Q: The target is Galaxin-like repeats domain-containing protein from Unionidae, possibly a single domain of it.

Target sequence: MNGKGIWMSQVILLCGLYSWITPAVSFLGESVCGKTRYQPILNMCCGGVVQSRSGLWPSCCQTKGYDAAFKMCCSDSIQYRSGILPSCCETVGYDATFYMCCSGMIQSRSGLQPSCCGTIGYDAAIRKCCNGHVC

Starting minibinder: MSEKKKMVVYVSAENLELDEDLLEKILNKYGVEGFYLVRDSDTELRIIAPYSPEQAEKVAKALRSYRKELLKNANPEEREKIKKIRFVYEVEDN

Structure prediction before any mutation:
Amino acid sequence: MNGKGIWMSQVILLCGLYSWITPAVSFLGESVCGKTRYQPILNMCCGGVVQSRSGLWPSCCQTKGYDAAFKMCCSDSIQYRSGILPSCCETVGYDATFYMCCSGMIQSRSGLQPSCCGTIGYDAAIRKCCNGHVC
Amino acid sequence: MSEKKKMVVYVSAENLELDEDLLEKILNKYGVEGFYLVRDSDTELRIIAPYSPEQAEKVAKALRSYRKELLKNANPEEREKIKKIRFVYEVEDN
Repeated sequence: MNGKGIWMSQVILLCGLYSWITPAVSFLGESVCGKTRYQPILNMCCGGVVQSRSGLWPSCCQTKGYDAAFKMCCSDSIQYRSGILPSCCETVGYDATFYMCCSGMIQSRSGLQPSCCGTIGYDAAIRKCCNGHVC
Repeated sequence: MSEKKKMVVYVSAENLELDEDLLEKILNKYGVEGFYLVRDSDTELRIIAPYSPEQAEKVAKALRSYRKELLKNANPEEREKIKKIRFVYEVEDN
């Protein structure tokens, strides 16, 4: 129990820690996506599906990977970023700098205070929506 | 007395031929009055109709139904293209 026992216990503890660290280091080199192992330097996990990491800003759109530096996700649709102010009109991207979305239809932005009256865009600074009609 | 206006809806797709016969059928189903279609290319159609708030509502509902009907039997590649069909409308003077 004296110096020899303490020395043996310290060696066993270090070996034991090394053994635990070694498996942990192996798992740090891999990740899990659902039940699938993958290497996170090359791949990523999107909704339980392994996807390739590619591009400057790898991102998920549901189960599909994409590069958010150049593309966007509208609901579950991947597409190129739409102009200066990318926005989604349901599954379709548009540039909100110049357009607006009402009821799934894209149209020119309406004035200073763009608002929807059903499918019709209007400027709420100078008009109102009355029972589904711009008044 | 009333000011005549028309609405023009640009229907466009990327790498997908648009089905104008189905679109016409659905526009009729939703009671859109006085419309006609113009095909600008395989991937570009215009719907031209007399403008009213009621017509705009009918057209919007018809276009959602058009996408839904196209998705019904689409394979995975077609589904991605159908989701990207763009509906852009403008109101113009006659």

A: All structures and binding outcomes here are computed predictions, not measurements.

Q: The binder's Pro53, in helix 2, rests against the target's His133. In which direction does P53S shift predicted affinity?

A: Upward; affinity likely rises. Ser53 only grazes the target's Ile120, Gly132 and His133, but the binder's Ala56 now meets target Thr119. Replacing the rigid ring may let the helix settle differently. This variant becomes the reference, the best design so far, on which further mutations are made.

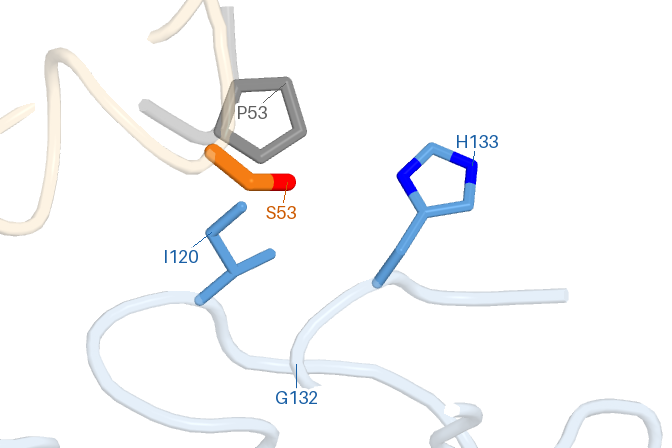
P53S near target Ile120, Gly132 and His133, with the old side chain gray, the new one orange and target residues blue. The close-ups each come from a single predicted structure, whose polar contacts are dashed; the description keeps to bonds found in a majority of the models.

Q: The binder's loop residue Arg86 lies against target Val92 and Ile106 and hydrogen-bonds to the Gly93 backbone. How does R86Q affect the bound state?

A: It is predicted to be destabilised. Gln86 keeps both nonpolar contacts, and the binder's Tyr89 gains one with target Ile120, but the Gly93 bond disappears. Glutamine may give up arginine's reach and charge without offering enough in return. The reference keeps Arg86.

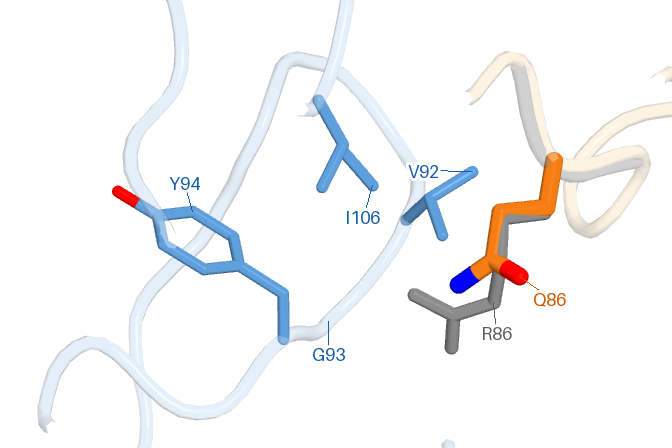
R86Q with target Val92, Gly93, Tyr94 and Ile106.

Q: Val88, in the binder's strand 4, touches target Ile106. Is V88I an upgrade or a downgrade?

A: A predicted downgrade. Ile88 touches the same residue, so the extra carbon finds no new partner. The contacts do not explain the drop, and Val88 stays.

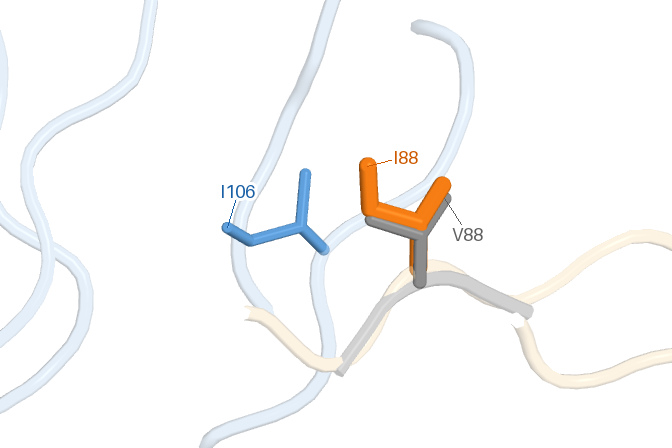
V88I beside target Ile106.

Q: I26L changes a helix 1 residue with no steady target contact, while R86P replaces the arginine that reaches target Val92, Gly93 and Ile106. How does this pair fare against the reference?

A: It fares better in the prediction. Leu26 remains off the interface, and Pro86 only brushes Val92 and Ile106. The binder's Tyr89 gains a hydrogen bond to the target's Thr119 backbone, while its Arg64 loses packing against target Ser103 and its Lys84 loses a bond to the target's Ile78 backbone.

The Gly93 bond is evidently dispensable here. Proline may stiffen the loop before strand 4, or leucine may suit helix 1, but neither can be credited alone. Both mutations enter the reference.

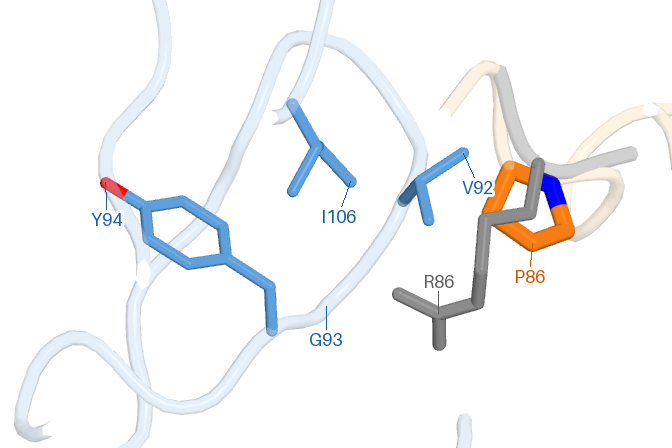
R86P with target Val92, Gly93, Tyr94 and Ile106.

Q: The binder's Lys58, in helix 2, has no steady target contact. Does K58R weaken predicted binding?

A: No, it is about unchanged. Arg58 keeps the charge and also stays clear of the target. A hydrogen bond appears between binder Glu54 and target His133 without evident benefit, and Lys58 is retained.

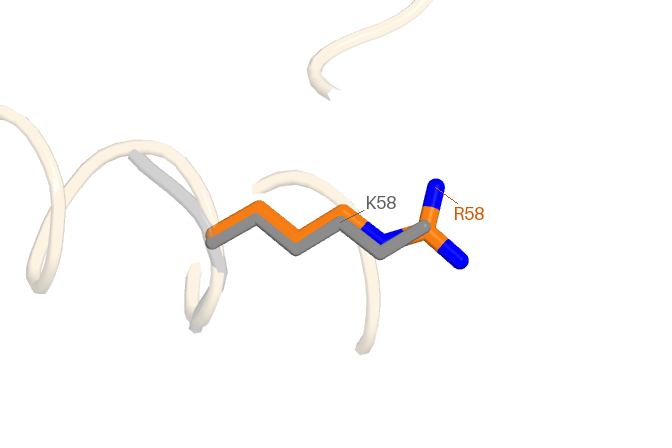
K58R, with no target residue close enough to draw.

Q: Ala60, in the binder's helix 2, sits against target Met105. Which way does A60T move predicted affinity?

A: Steeply downward. Thr60 still touches Met105 and even adds a hydrogen bond to target Thr119. The likely trouble is fit: a larger side chain may crowd this close approach, and threonine's branching near the backbone suits a helix poorly. Ala60 stays.

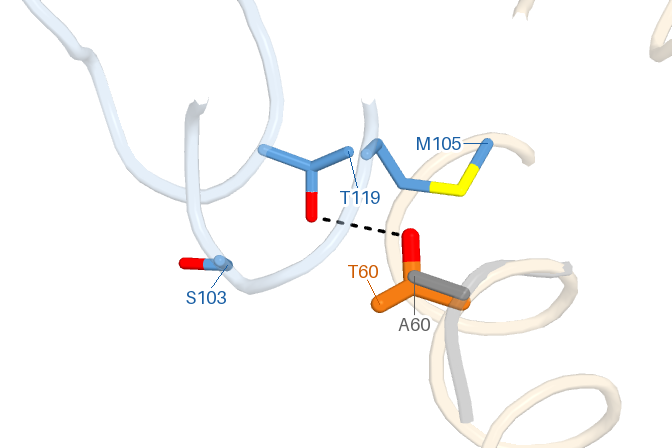
A60T among target Ser103, Met105 and Thr119.

Q: Tyr89, in the binder's strand 4, lies against target Met105 and Gln107. It hydrogen-bonds to Gln107 and the Thr119 backbone, and pairs backbone to backbone with Ile106. What does Y89L do to the bound state?

A: The prediction is that it stabilises it. Leu89 gives up the bonds to Gln107 and Thr119 but keeps the packing and backbone pairing. Elsewhere, binder Ala56 now meets target Ile120, binder Arg64 meets target Ser103, and binder Phe87 meets target Met105. A smaller hydrophobic side chain may let helix and strand close more snugly around the methionine. Y89L joins the reference.

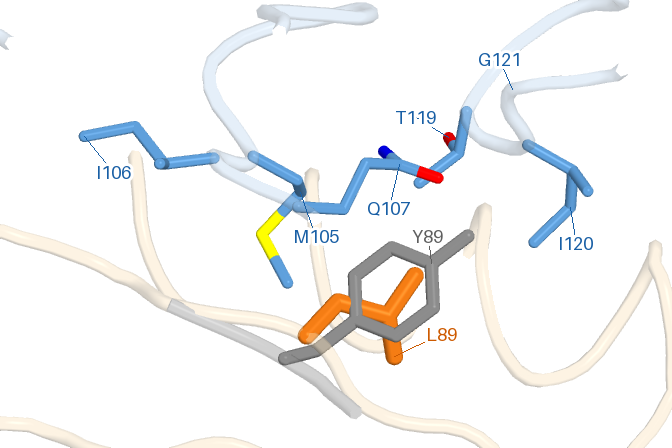
Y89L with target Met105, Ile106, Gln107, Thr119, Ile120 and Gly121.

Q: The binder's Val59, in helix 2, grazes target Met105. Its Phe87, in strand 4, leans on Met105 and pairs with the target's Ile106 backbone. Is V59T with F87N an upgrade or a downgrade?

A: A large predicted downgrade. The complex has no reliable modelled arrangement, so new contacts cannot be described. Both mutations make nonpolar side chains polar, which could spoil the environment of Met105 or the binder's own core. Their effects cannot be separated, and neither is kept.

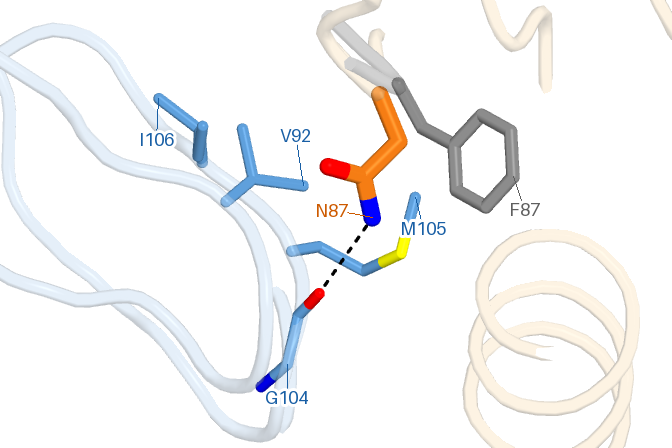
F87N with target Val92, Gly104, Met105 and Ile106.

Q: In the binder's helix 2, Ala56 touches target Thr119 and Ile120, and Val59 has its faint contact with Met105. How does A56T with V59A compare with the reference?

A: It is predicted to fare about equally. Thr56 hydrogen-bonds to Thr119 and still touches Ile120, while Ala59 has no steady contact. Binder Glu57 loses a bond to Thr119, and the Arg64 and Phe87 side chains lose their packing on target Ser103 and Met105, respectively. Gains and losses may cancel, and the reference stands.

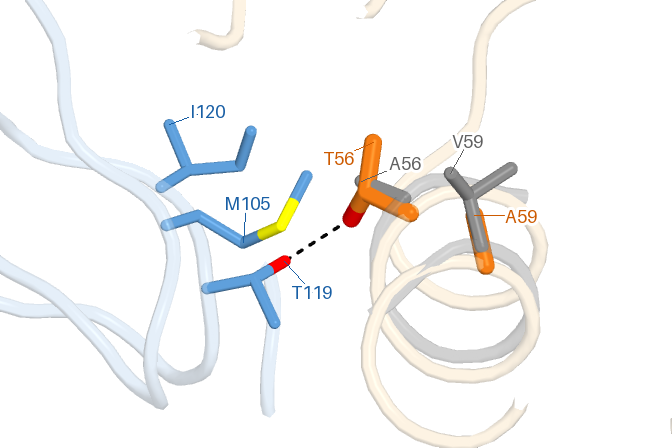
A56T and V59A with target Met105, Thr119 and Ile120.

Q: A56T again replaces the alanine beside target Thr119 and Ile120, now with N73K in a binder loop that makes no steady contact. Is this a weaker binder?

A: No, predicted binding is about the same. Thr56 touches Ile120 without bonding to Thr119, and Lys73 finds no partner for its charge. The same Arg64 and Phe87 packing is lost. Neither mutation is carried forward.

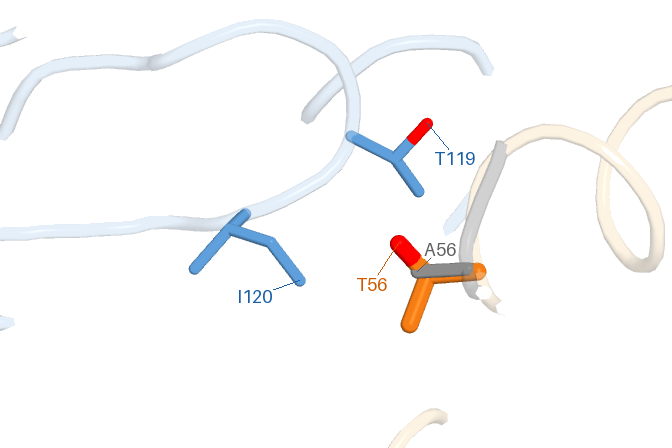
A56T beside target Thr119 and Ile120.

Q: Which way does predicted affinity go with A56T alone, at that same contact with target Thr119 and Ile120?

A: Neither way; it is likely unchanged. Thr56 touches Ile120 and bonds to Thr119, while binder Glu57 loses a bond to Thr119 and the Arg64 and Phe87 packing again disappears. Threonine seems tolerated but no more useful than alanine. The comparison also suggests that V59A and N73K contribute little. Ala56 stays.

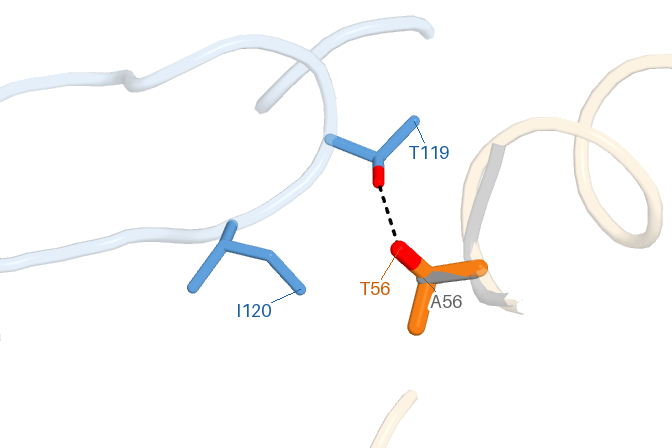
The single mutation A56T with target Thr119 and Ile120.

Q: The binder's loop residue Tyr51 rests on target Ile120. How would you characterise the effect of Y51F on the bound state?

A: It is essentially unaltered in the prediction. Phe51 makes the same contact, which suggests that the hydroxyl adds little against this nonpolar partner. The reference keeps Tyr51.

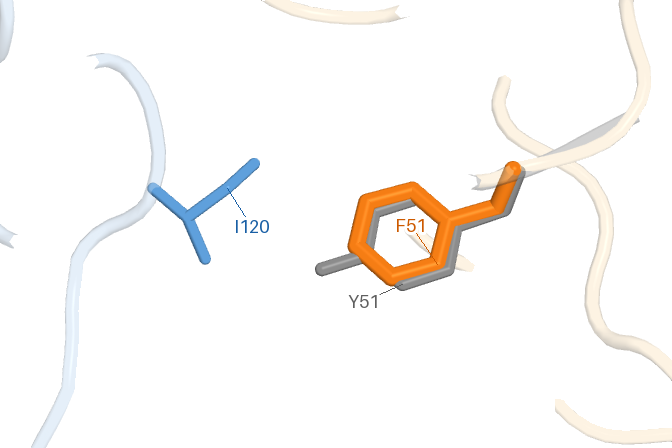
Y51F beside target Ile120.

Q: Lys4, in a loop near the binder's N-terminus, has no steady target contact. Is K4N an upgrade or a downgrade?

A: Neither; a predicted sideways move. Asn4 is also away from the interface, where losing a charge probably matters little. It is not adopted.

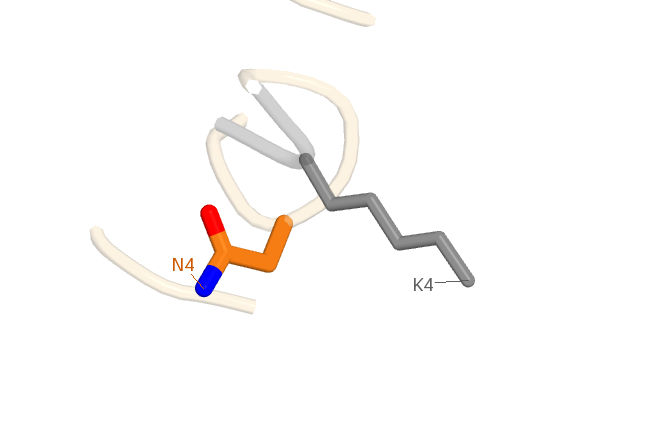
K4N, with no target residue near enough to show.

Q: Y51S replaces the binder's ring on target Ile120. E57R replaces a helix 2 glutamate that touches target Gly118 and hydrogen-bonds to both backbone and side chain of Thr119. How does the pair fare?

A: About as well as the reference, by prediction. Ser51 and Arg57 only skim Ile120 and Thr119, respectively. Binder Ala56 loses target Ile120 and binder Arg64 loses packing on target Ser103, but binder Ser53 gains a bond to the target's Val134 backbone. That may compensate, or this edge of the interface may simply be forgiving. Neither mutation is kept.

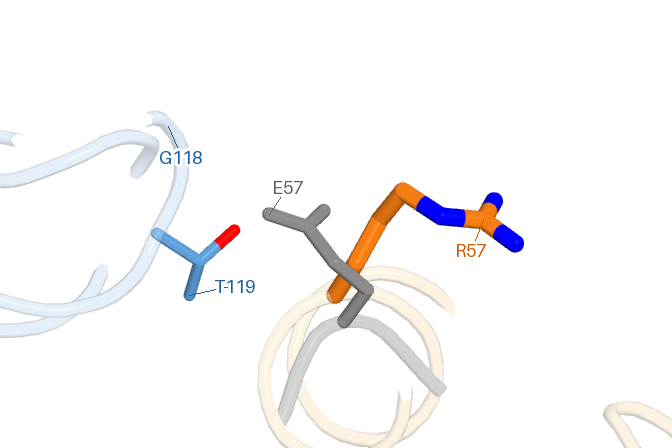
E57R with target Gly118 and Thr119.

Q: Asp93, in the binder's strand 4, makes no steady target contact. Does D93E make it a weaker binder?

A: No, computed binding holds about level. Glu93 carries the same charge on a longer side chain and still finds no target partner. Asp93 remains.

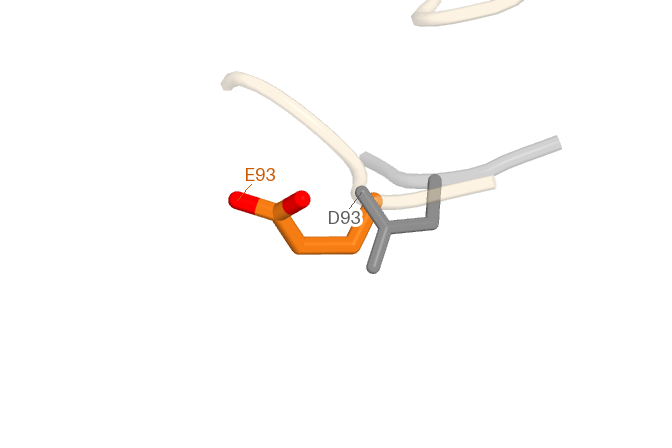
D93E, with no target residue within drawing range.

Q: Glu80, in the binder's helix 3, lightly touches target Ser77 and Ile78. In which direction does E80L shift predicted affinity?

A: Neither direction to speak of. Leu80 makes no steady contact, even with the nonpolar Ile78. The glutamate probably offers little to lose, and the reference is unchanged.

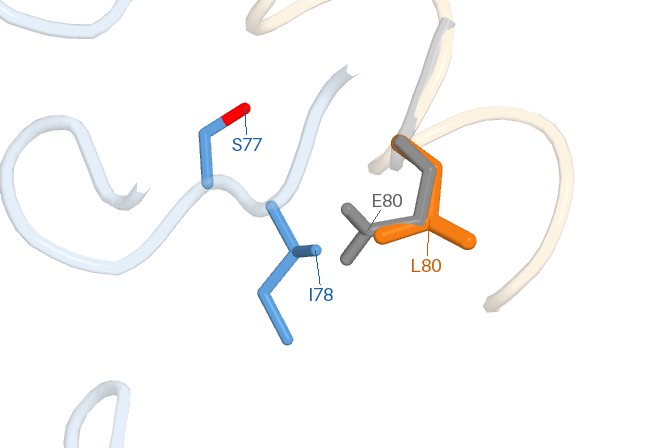
E80L near target Ser77 and Ile78.

Q: The binder's loop residue Ile85 just brushes target Val92. What is the impact of I85T on the bound state?

A: It is predicted to be about unaltered. Thr85 brushes Val92 too, and so marginal a contact seems indifferent to polarity. Ile85 is retained.

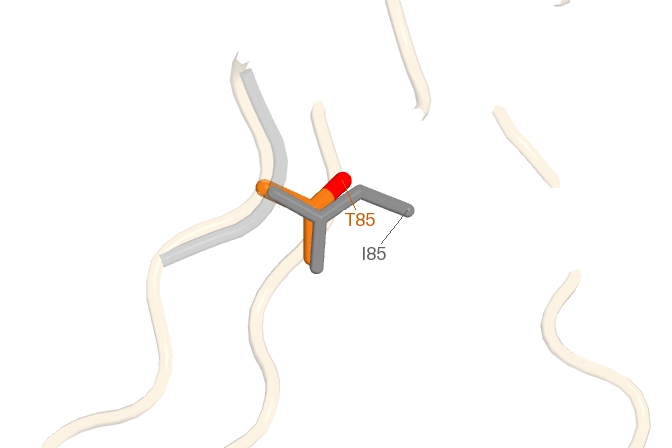
I85T, with no target residue close enough to be included.

Q: Back at the binder's Ala60, against target Met105, is A60F an upgrade or a downgrade?

A: A downgrade in predicted binding. Phe60 spreads across target Ser103, Gly104, Met105 and Thr119, but its neighbours pay. Binder Ala56 loses Thr119, binder Leu63 loses Met105, and binder Arg64 loses its bond to the Ser103 backbone. The ring probably props helix 2 away from the target. Threonine's drop is larger, so shape and polarity may matter as well as size. Ala60 stays.

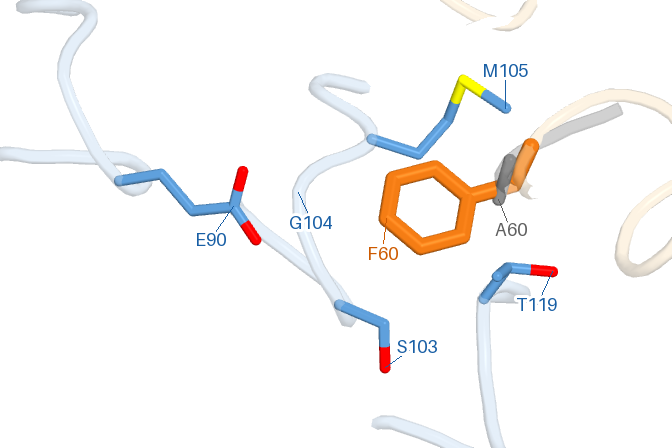
A60F with target Glu90, Ser103, Gly104, Met105 and Thr119.

Q: The binder's Ser53 now rests on target His133, and its Val88 on target Ile106. How does S53P with V88I fare against the reference?

A: About equally, according to the prediction. Pro53 grazes target Gly132 and His133, Ile88 still touches Ile106, and binder Tyr51 and Ala56 both lose target Ile120. Earlier single mutations favour serine and valine, so those preferences may depend on the surrounding sequence; the contacts do not explain the difference. The reference stands.

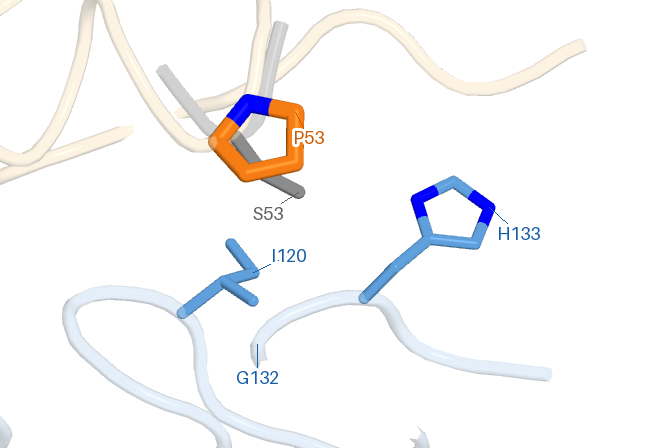
S53P near target Ile120, Gly132 and His133.

Q: Which design is best overall?

A: The one carrying I26L, P53S, R86P and Y89L. It is predicted to bind far better than the start, with a confidently modelled interface.

Final sequence: MSEKKKMVVYVSAENLELDEDLLEKLLNKYGVEGFYLVRDSDTELRIIAPYSSEQAEKVAKALRSYRKELLKNANPEEREKIKKIPFVLEVEDN

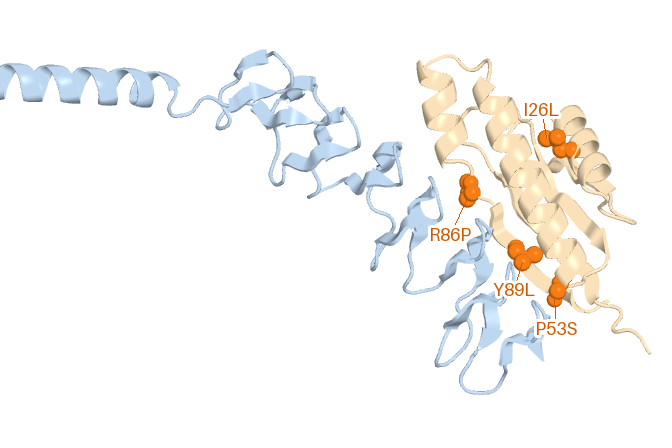
The final complex, with the target pale blue, the binder pale orange and side chains that differ from the start as orange spheres.

Q: What does this target want from a binder?

A: The predictions favour a close, nonpolar fit around target Met105, supplied by the binder's Val9, Ala60, Leu63, Phe87 and Leu89. Binder positions 87 and 89 also pair with the target's Ile106 backbone, with Val88 against its side chain. Position 60 does best small, as alanine, and position 89 prefers leucine to tyrosine despite the lost hydrogen bonds.

Around that centre, the modelled interface has salt bridges from binder Arg64 to target Glu90 and from binder Lys83 to target Asp76, though no variant tests them. Serine at binder position 53 helps in the starting sequence, and proline at 86 is favoured together with leucine at 26. Binder positions 51, 56 and 57, facing target Thr119 and Ile120, appear more tolerant, as do those with little target contact.

The predictions argue against threonine or phenylalanine at 60, against making 59 and 87 polar together, and, in the earlier sequence where each appears alone, against glutamine at 86 or isoleucine at 88. Above all, they discourage adding a hydrogen bond or extra bulk at the expense of the fit around target Met105.